# Antibody Fv variants against an archaeal winged helix-turn-helix regulator

The target is a winged helix-turn-helix transcriptional regulator from Archaea.

Target sequence: MDWQIVAWVKRGKRRKSVLEYISKSSGPVSTNEMKKSLKIAISQASATLKELRQKGLVECLNPNDKIGKLYRIKEKGKNLSKWMN

Starting Fv, numbered sequentially along each chain: VH: QVQLVQSGAEVKKPGSSVKVSCKASGGTFSSHPYNWVRQAPGQGLEWMGGIDPSYGDTNYAQKFQGRVTITADKSTSTAYMELSSLRSEDTAVYYCARELDITDKSGNPKEVWGQGTTVTVSS VL: QSVLTQPPSASGTPGQRVTISCSGSSSNIGIFDVNWYQQLPGTAPKLLIYDNNKRHSGVPDRFSGSKSGTSASLAISGLQSEDEADYYCAALDPSLDGKVFGGGIKLTVL

The predicted pose of the binder on its target:
Amino acid sequence: MDWQIVAWVKRGKRRKSVLEYISKSSGPVSTNEMKKSLKIAISQASATLKELRQKGLVECLNPNDKIGKLYRIKEKGKNLSKWMN
Amino acid sequence: QVQLVQSGAEVKKPGSSVKVSCKASGGTFSSHPYNWVRQAPGQGLEWMGGIDPSYGDTNYAQKFQGRVTITADKSTSTAYMELSSLRSEDTAVYYCARELDITDKSGNPKEVWGQGTTVTVSS
Amino acid sequence: QSVLTQPPSASGTPGQRVTISCSGSSSNIGIFDVNWYQQLPGTAPKLLIYDNNKRHSGVPDRFSGSKSGTSASLAISGLQSEDEADYYCAALDPSLDGKVFGGGIKLTVL
């Protein structure tokens, strides 16, 4: 993992909150769960997850579905979340 | 396929500055972080800092904070590292490296290094 | 002083298996994955192993990496004369706000 990715997550409150939430979840999470738990808009959750996915920190389990997207933390995301705690 | 070509060797006096260029060819410039690593004669590798061209975000090693400036020019696909207030201990080979592309669908992600730029600081 | 500790040298004969060590701490290798680099004389470093145990493009399968706790190892089986080089481990260290390299180890093939 490049240091620029670590620093980029560290600078973003929403990026940190979303990554921490998904890292602590026992299974895949939805944008609706994040809306409820983090009190953010669906569009904010979706945009943040897209950014985290592009950096290899999370994955979408059903990328071809139009609705009901589910996300899971990847190993690099787990490592970064451990450090932030 | 992707290549990083660095600017030529430089001889500098103490107290001056040097700016090394790193031109990327054969791939997408703005999707990858670029890092600068130096190596003094007979010594190991030392990370100086890096840039993410997509956001313009820079991060510097604590040792170089205040002396190093890393920039990127998307229009020329070129990263730059400028080191100021040069001392004799800054004599080194300076490398740029493009980080492994985690989005590469080829199944063979690559990290790429430039050829190195020798900077000699002497009076 | 490097925060990632490597012995200064190692040696082996062709056909042998050698293991190169890297010792870190809970702030670096204990959290983040280890990369390994090979540097032939007069050339730029080359990534061999990333994410502890994944071979970089074009690296022969006789190179392997592993990590346990705060330490990492690079193993080279079937040692060849062209493996004579300097080897560096690398990891992120947030306590230093960046990336760190080991001091390097010179591998000699006898």

All structures are computer models, and the effects on binding are predicted from them rather than measured.

## Heavy-chain Glu99Ser

The first trial replaces heavy-chain Glu99, in CDR-H3, which presses against the similarly charged target Asp2. With serine, predicted affinity is much higher, and the variant becomes the best design so far. Ser99 hydrogen-bonds to Asp2. Heavy-chain Asn35 and the backbone of heavy-chain Tyr34 gain hydrogen bonds to target Gln4, while heavy-chain Asn59 loses one to target Arg11. The gain probably comes from exchanging a repelling carboxylate for a small hydrogen-bond donor.

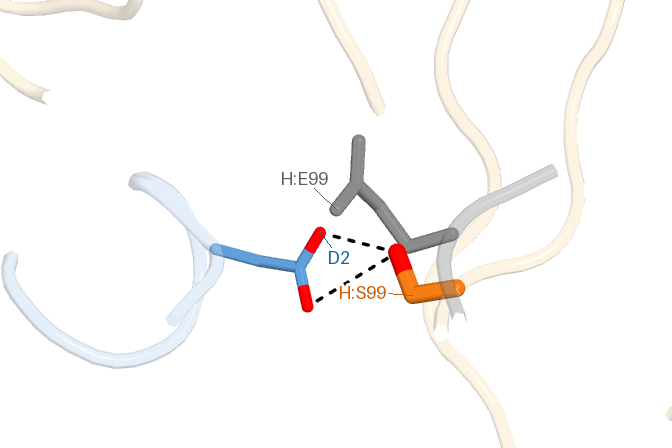
Heavy-chain Glu99Ser beside target Asp2, with the old side chain gray, the new one orange and the target blue. Only one of the repeated predictions is pictured each time, with dashes for its possible hydrogen bonds; the description keeps to bonds found in a majority of the models.

## Heavy-chain Pro33Ala

Heavy-chain Pro33, in CDR-H1, rests on target Asp2 and Ile5. The swap to alanine lowers predicted affinity sharply. The pose shifts, Ala33 meets target Trp3 and Gln4, and both newly gained bonds to Gln4 disappear. Alanine may be too small to hold this target segment in place.

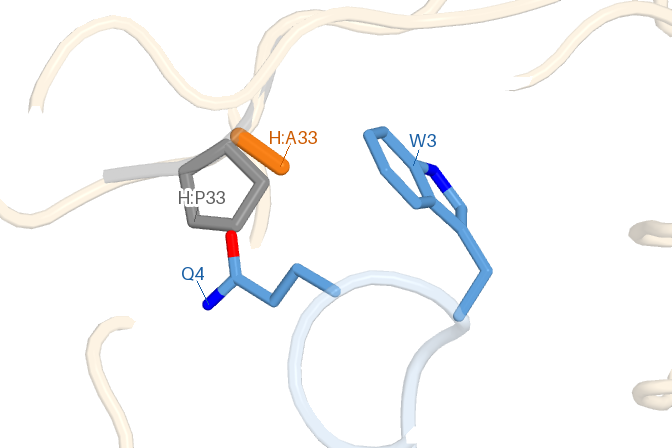
Heavy-chain Pro33Ala with target Trp3 and Gln4, the old binder overlaid on the new pose.

## Light-chain Pro94Tyr

Tyrosine replaces light-chain Pro94, which lies in CDR-L3 against target Trp3 and Trp83. Predicted affinity is much lower. In a shifted pose, Tyr94 keeps only Trp83, and heavy-chain Trp47 also parts from Trp3. The compact proline ring likely fits the two target tryptophans in a way that a large aromatic cannot.

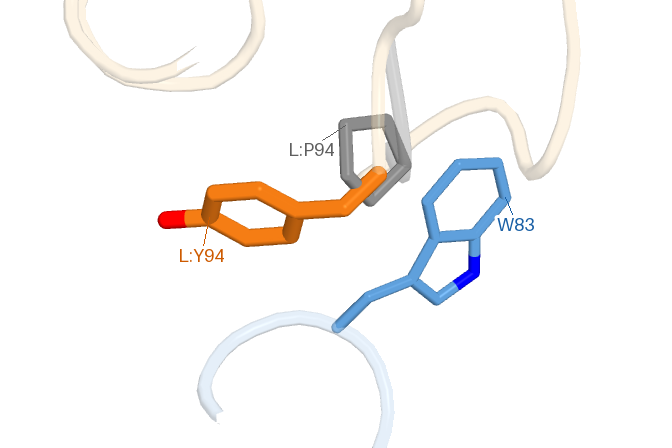
Light-chain Pro94Tyr with target Trp83, the old binder overlaid on the new pose.

## Heavy-chain Gly50Leu

Heavy-chain Gly50, in CDR-H2, only grazes target Gln4. Leucine here gives far lower predicted affinity. It packs against Gln4, but heavy-chain Tyr34 and Asn35 lose their hydrogen bonds to that residue, and Asn35 also loses target Asp2. Glycine seems to leave room for this polar network.

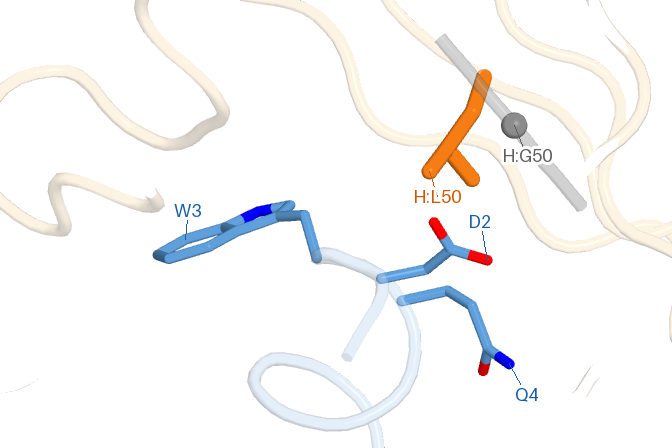
Heavy-chain Gly50Leu with target Asp2, Trp3 and Gln4.

## Heavy-chain Tyr55Glu and Asp104Trp

This trial changes heavy-chain Tyr55, which lies in CDR-H2 against target Trp8 and Lys55, and heavy-chain Asp104, a CDR-H3 residue with no consistent target partner. Predicted affinity is much lower for the pair. The Fv docks differently, with Glu55 brushing target Arg11 and Trp104 against target Gln54. Lost packing on Trp8 may contribute, but the effects of the two swaps cannot be separated.

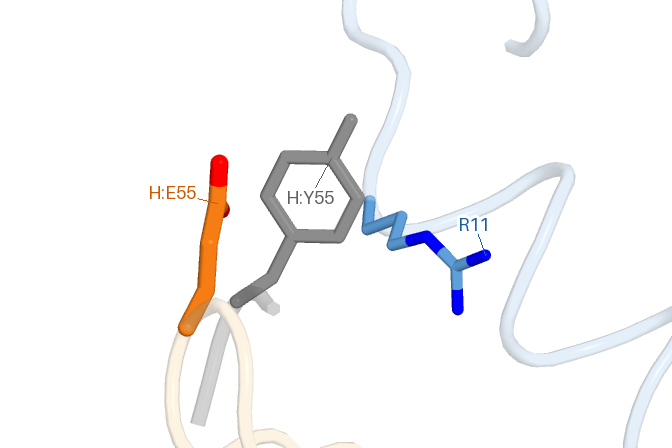
Heavy-chain Tyr55Glu with target Arg11, the old binder overlaid on the new pose.

## Heavy-chain Pro33Leu and Ile51Glu

Heavy-chain Pro33 touches target Asp2 and Ile5, while heavy-chain Ile51, in CDR-H2, makes a backbone hydrogen bond to target Gln4. With leucine and glutamate in their places, predicted affinity is higher, and both swaps join Glu99Ser in the best design so far.

Leu33 covers Gln4 as well as Asp2 and Ile5, and heavy-chain Glu51 keeps the backbone bond. Heavy-chain Ser54 loses a hydrogen bond to target Lys55, and light-chain Asp97 no longer packs against target Trp3. Broader packing by leucine is a plausible cause of the gain, although neither swap is tested alone.

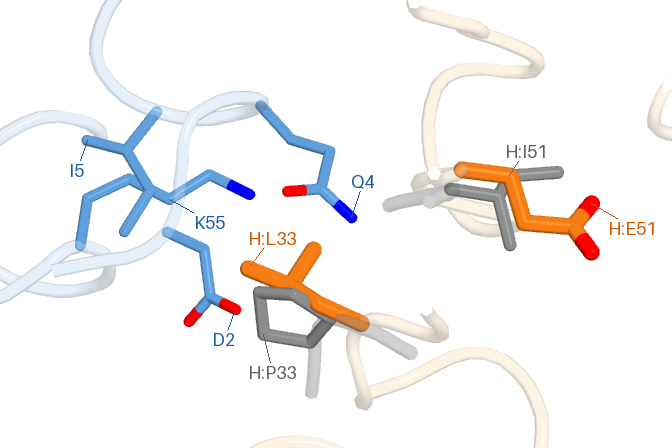
Heavy-chain Pro33Leu and Ile51Glu with target Asp2, Gln4, Ile5 and Lys55.

## Heavy-chain Tyr55Ile

Heavy-chain Tyr55 now leans on target Trp8 and hydrogen-bonds to target Glu51. Isoleucine leaves predicted affinity about the same and is not carried forward. Ile55 retains Trp8, but the hydrogen bond and some packing elsewhere are lost. This suggests that nonpolar contact with Trp8 matters more than the tyrosine hydroxyl.

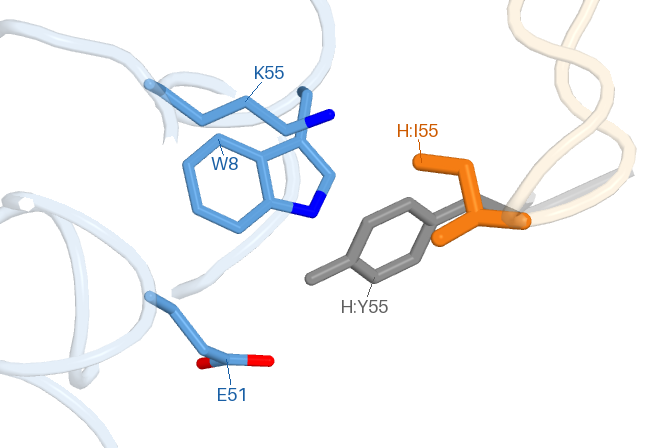
Heavy-chain Tyr55Ile with target Trp8, Glu51 and Lys55.

## Light-chain Asp33Glu

Light-chain Asp33, in CDR-L1, hydrogen-bonds to target Asn79. Predicted affinity is essentially unchanged with glutamate, so aspartate stays. The longer side chain keeps that bond, adds one to the backbone of target Met1, and lies against target Met1 and Lys76. The cost of ordering a more flexible side chain may offset these contacts.

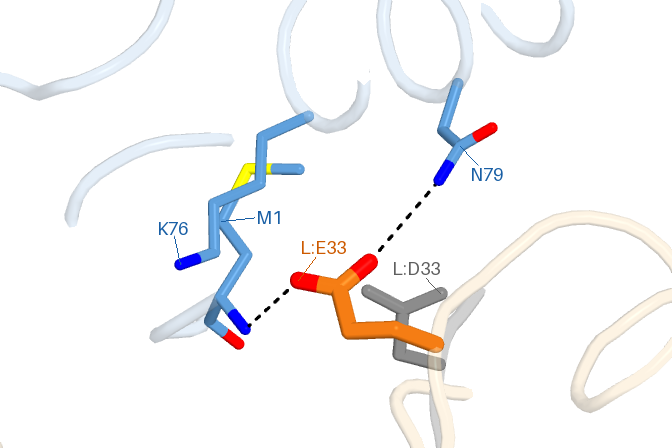
Light-chain Asp33Glu with target Met1, Lys76 and Asn79.

## Light-chain Phe32Asn

Light-chain Phe32, in CDR-L1, packs against target Met1 and Trp83. Swapping it for asparagine makes predicted affinity much lower. Asn32 still touches Trp83 and hydrogen-bonds to it, but no longer reaches Met1. A polar bond apparently cannot replace the broad nonpolar face that spans both residues.

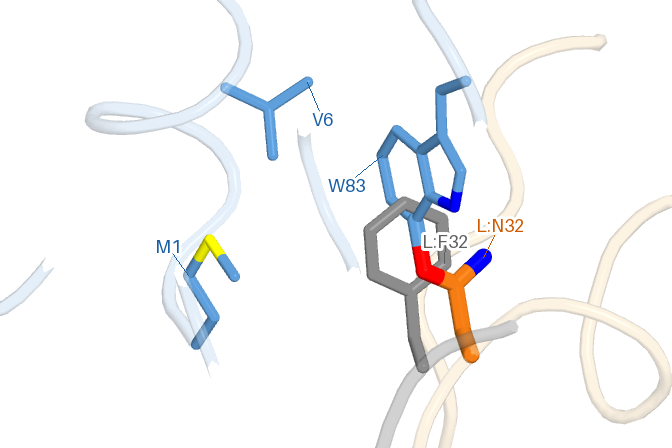
Light-chain Phe32Asn with target Met1, Val6 and Trp83.

## Heavy-chain Asp57Trp

Tryptophan replaces heavy-chain Asp57, a CDR-H2 residue that rests against target Arg11 and forms a salt bridge with it. The result is far lower predicted affinity. The Fv adopts another pose, with Trp57 on target Ala7 and Lys10. Loss of the charge pair, added bulk or both probably unsettle the earlier arrangement.

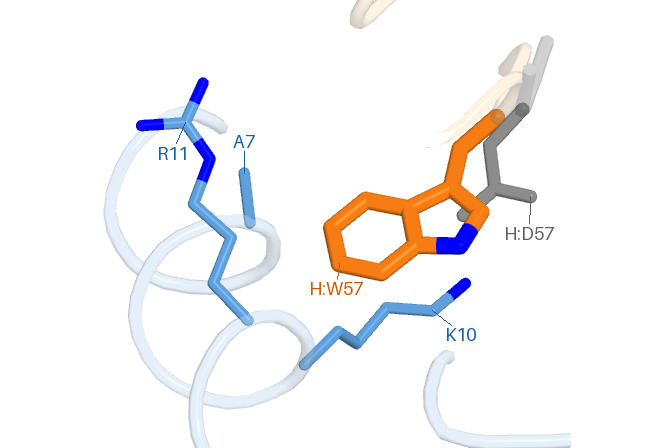
Heavy-chain Asp57Trp with target Ala7, Lys10 and Arg11, the old binder overlaid on the new pose.

## Heavy-chain Leu33His and light-chain Gly98Glu

Heavy-chain Leu33 covers target Asp2, Gln4 and Ile5, whereas light-chain Gly98, in CDR-L3, scarcely reaches target Trp3. Together, the swaps lower predicted affinity greatly. His33 hydrogen-bonds to target Asp2 and Lys55 but gives up Gln4, which also loses its bond to heavy-chain Asn35. Glu98 remains at the fringe of Trp3. A poorer fit around Gln4 could be responsible, as could the new light-chain charge.

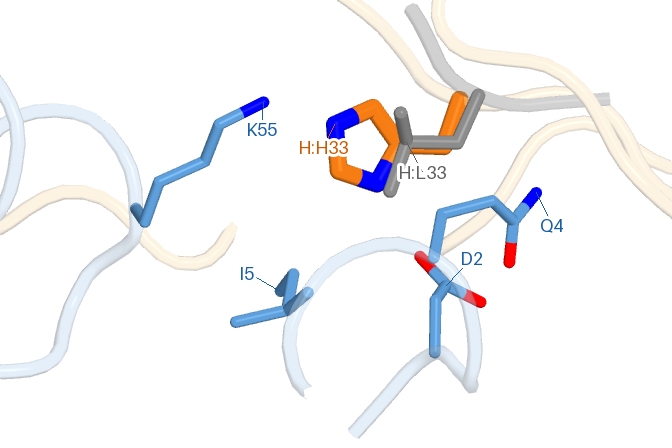
Heavy-chain Leu33His with target Asp2, Gln4, Ile5 and Lys55.

## Heavy-chain Ser99Asn

Heavy-chain Ser99 hydrogen-bonds to target Asp2. With asparagine, predicted affinity is lower than in the best design so far. Asn99 makes only glancing contact with Asp2, and heavy-chain Ile102 comes away from target Lys55. Removing the negative charge thus seems only part of serine's advantage, since its short hydroxyl side chain also suits the bond's geometry.

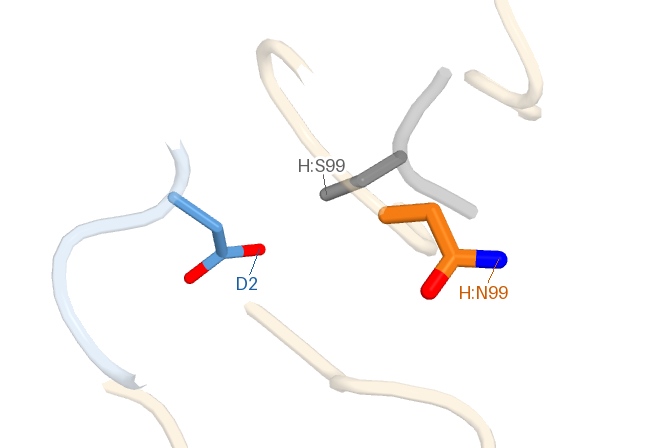
Heavy-chain Ser99Asn with target Asp2.

## Light-chain Leu92Met

Light-chain Leu92, in CDR-L3, sits against target Met1, Asp2 and Trp3. Methionine gives lower predicted affinity. It keeps those partners and adds target Val6, so the contacts alone do not explain the loss. The branched, less flexible leucine may simply fit better.

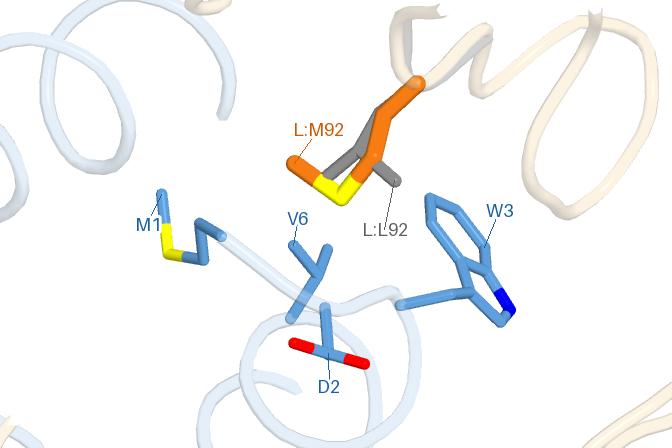
Light-chain Leu92Met with target Met1, Asp2, Trp3 and Val6.

## Light-chain Leu92Tyr

The same light-chain leucine, against target Met1, Asp2 and Trp3, is swapped for tyrosine. Predicted affinity is much lower. The pose shifts, leaving Tyr92 on target Trp3 and Val6. Heavy-chain Tyr34 and Asn35 lose their bonds to target Gln4 and Asp2, respectively. The ring is probably too bulky to fit beside the target's N-terminus without displacing it.

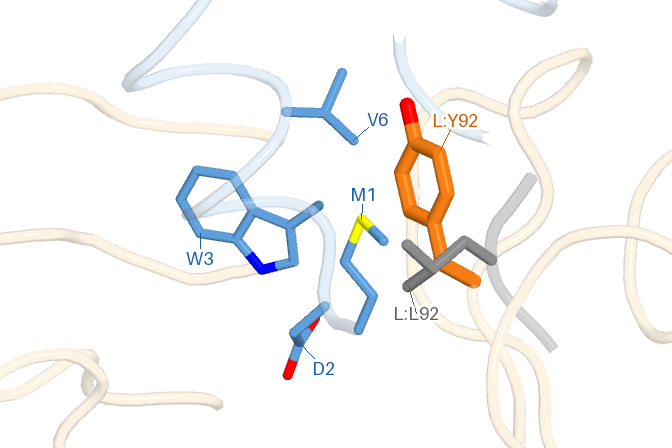
Light-chain Leu92Tyr with target Met1, Asp2, Trp3 and Val6, the old binder overlaid on the new pose.

## Light-chain Pro94Asp

Aspartate takes the place of light-chain Pro94, which contacts target Trp3 and Trp83. Predicted affinity comes out far lower. The modelled pose is too uncertain for new contacts to be assigned. A charge is likely ill-suited to these aromatic surfaces, and aspartate, like tyrosine, gives up proline's restraint on the loop.

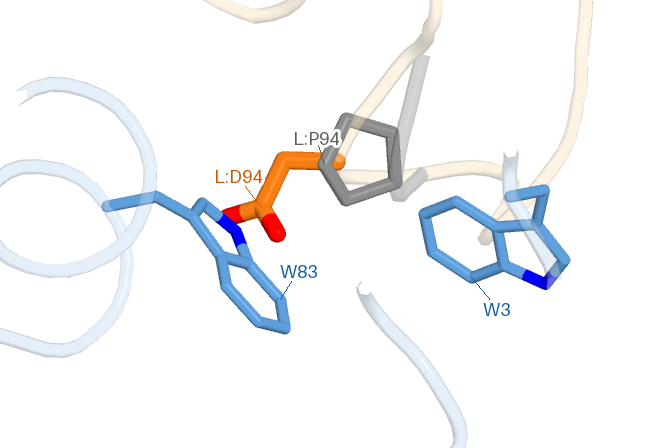
Light-chain Pro94Asp with target Trp3 and Trp83, the variant overlaid on the earlier design's pose.

## Heavy-chain Gly50Asn and light-chain Phe32Ile

Heavy-chain Gly50 lies just within reach of target Gln4, and light-chain Phe32 spans target Met1 and Trp83. The double swap has much lower predicted affinity. In a different pose, Asn50 meets target Trp3 and Ile32 only skims target Leu80. Either swap could be responsible, since other single swaps at both positions also lower predicted affinity sharply.

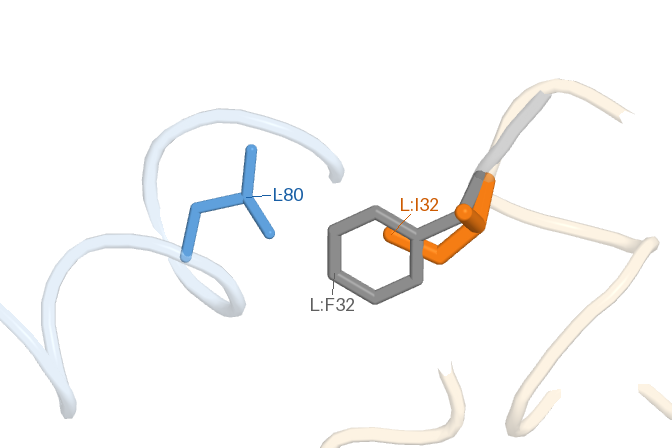
Light-chain Phe32Ile with target Leu80, the old binder overlaid on the new pose.

## Light-chain Phe32Val

This trial changes only light-chain Phe32, the ring against target Met1 and Trp83. Predicted affinity is far lower with valine. Val32 keeps Trp83 but loses Met1, and new Trp83 contacts from light-chain Ile31 and Leu92 do not compensate. Taken with the asparagine result, this suggests that the position needs phenylalanine's reach and flat face as well as its nonpolar character.

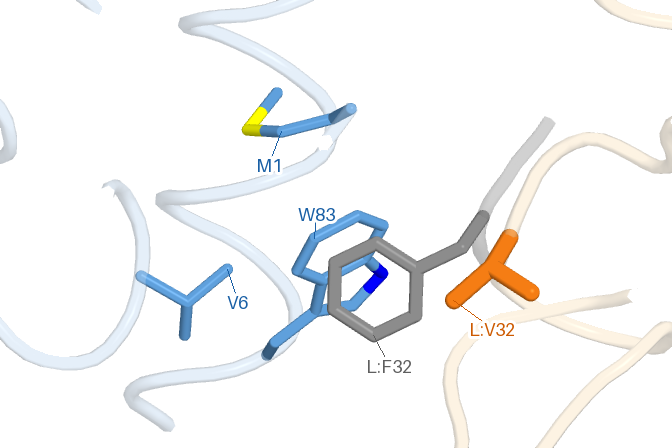
Light-chain Phe32Val with target Met1, Val6 and Trp83.

## Heavy-chain Pro33Leu, Ile51Glu and Glu99Ser combined

The best design overall carries these three heavy-chain swaps. Its predicted affinity is much higher than that of the starting Fv, and its interface is modelled with confidence.

Final sequence: VH: QVQLVQSGAEVKKPGSSVKVSCKASGGTFSSHLYNWVRQAPGQGLEWMGGEDPSYGDTNYAQKFQGRVTITADKSTSTAYMELSSLRSEDTAVYYCARSLDITDKSGNPKEVWGQGTTVTVSS VL: QSVLTQPPSASGTPGQRVTISCSGSSSNIGIFDVNWYQQLPGTAPKLLIYDNNKRHSGVPDRFSGSKSGTSASLAISGLQSEDEADYYCAALDPSLDGKVFGGGIKLTVL

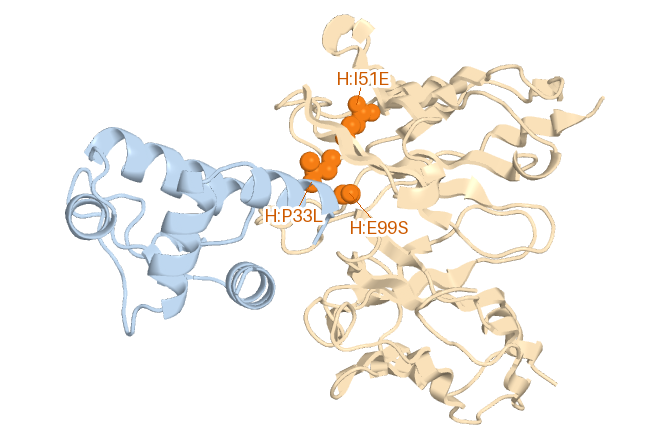
The whole final complex, with the target pale blue, the binder pale orange and the side chains changed by heavy-chain Pro33Leu, Ile51Glu and Glu99Ser as orange spheres.

The predictions favor a binder fitted closely around the target's N-terminal residues. Target Asp2 prefers a small, neutral hydrogen-bond donor at heavy-chain position 99, where serine gives the only gain traced to a single swap. Heavy-chain Asn35 bonds to target Asp2 and Gln4, and the backbones of heavy-chain Tyr34 and Glu51 also hold Gln4. This network appears to need glycine at heavy-chain position 50 and a medium-sized nonpolar residue at heavy-chain position 33, although leucine's benefit is seen only together with Ile51Glu.

The target's nonpolar patch of Met1, Trp3 and Trp83 favors the aromatic Phe32, branched Leu92 and compact Pro94 of the light chain, supported by heavy-chain Trp47. Target Trp8 accepts either tyrosine or isoleucine at heavy-chain position 55. Heavy-chain Asp57, heavy-chain Asp52 and light-chain Asp51 supply acidic partners for target Arg11, Lys55 and Lys76, respectively, though only Asp57 is tested.

The predictions argue against a negative charge facing target Asp2, added bulk at heavy-chain position 50 or light-chain position 92, a smaller residue at light-chain position 32, and the loss of light-chain Pro94 or the salt bridge to target Arg11. Extra contacts alone do not ensure higher predicted affinity, and every trial that moves the pose lowers it sharply.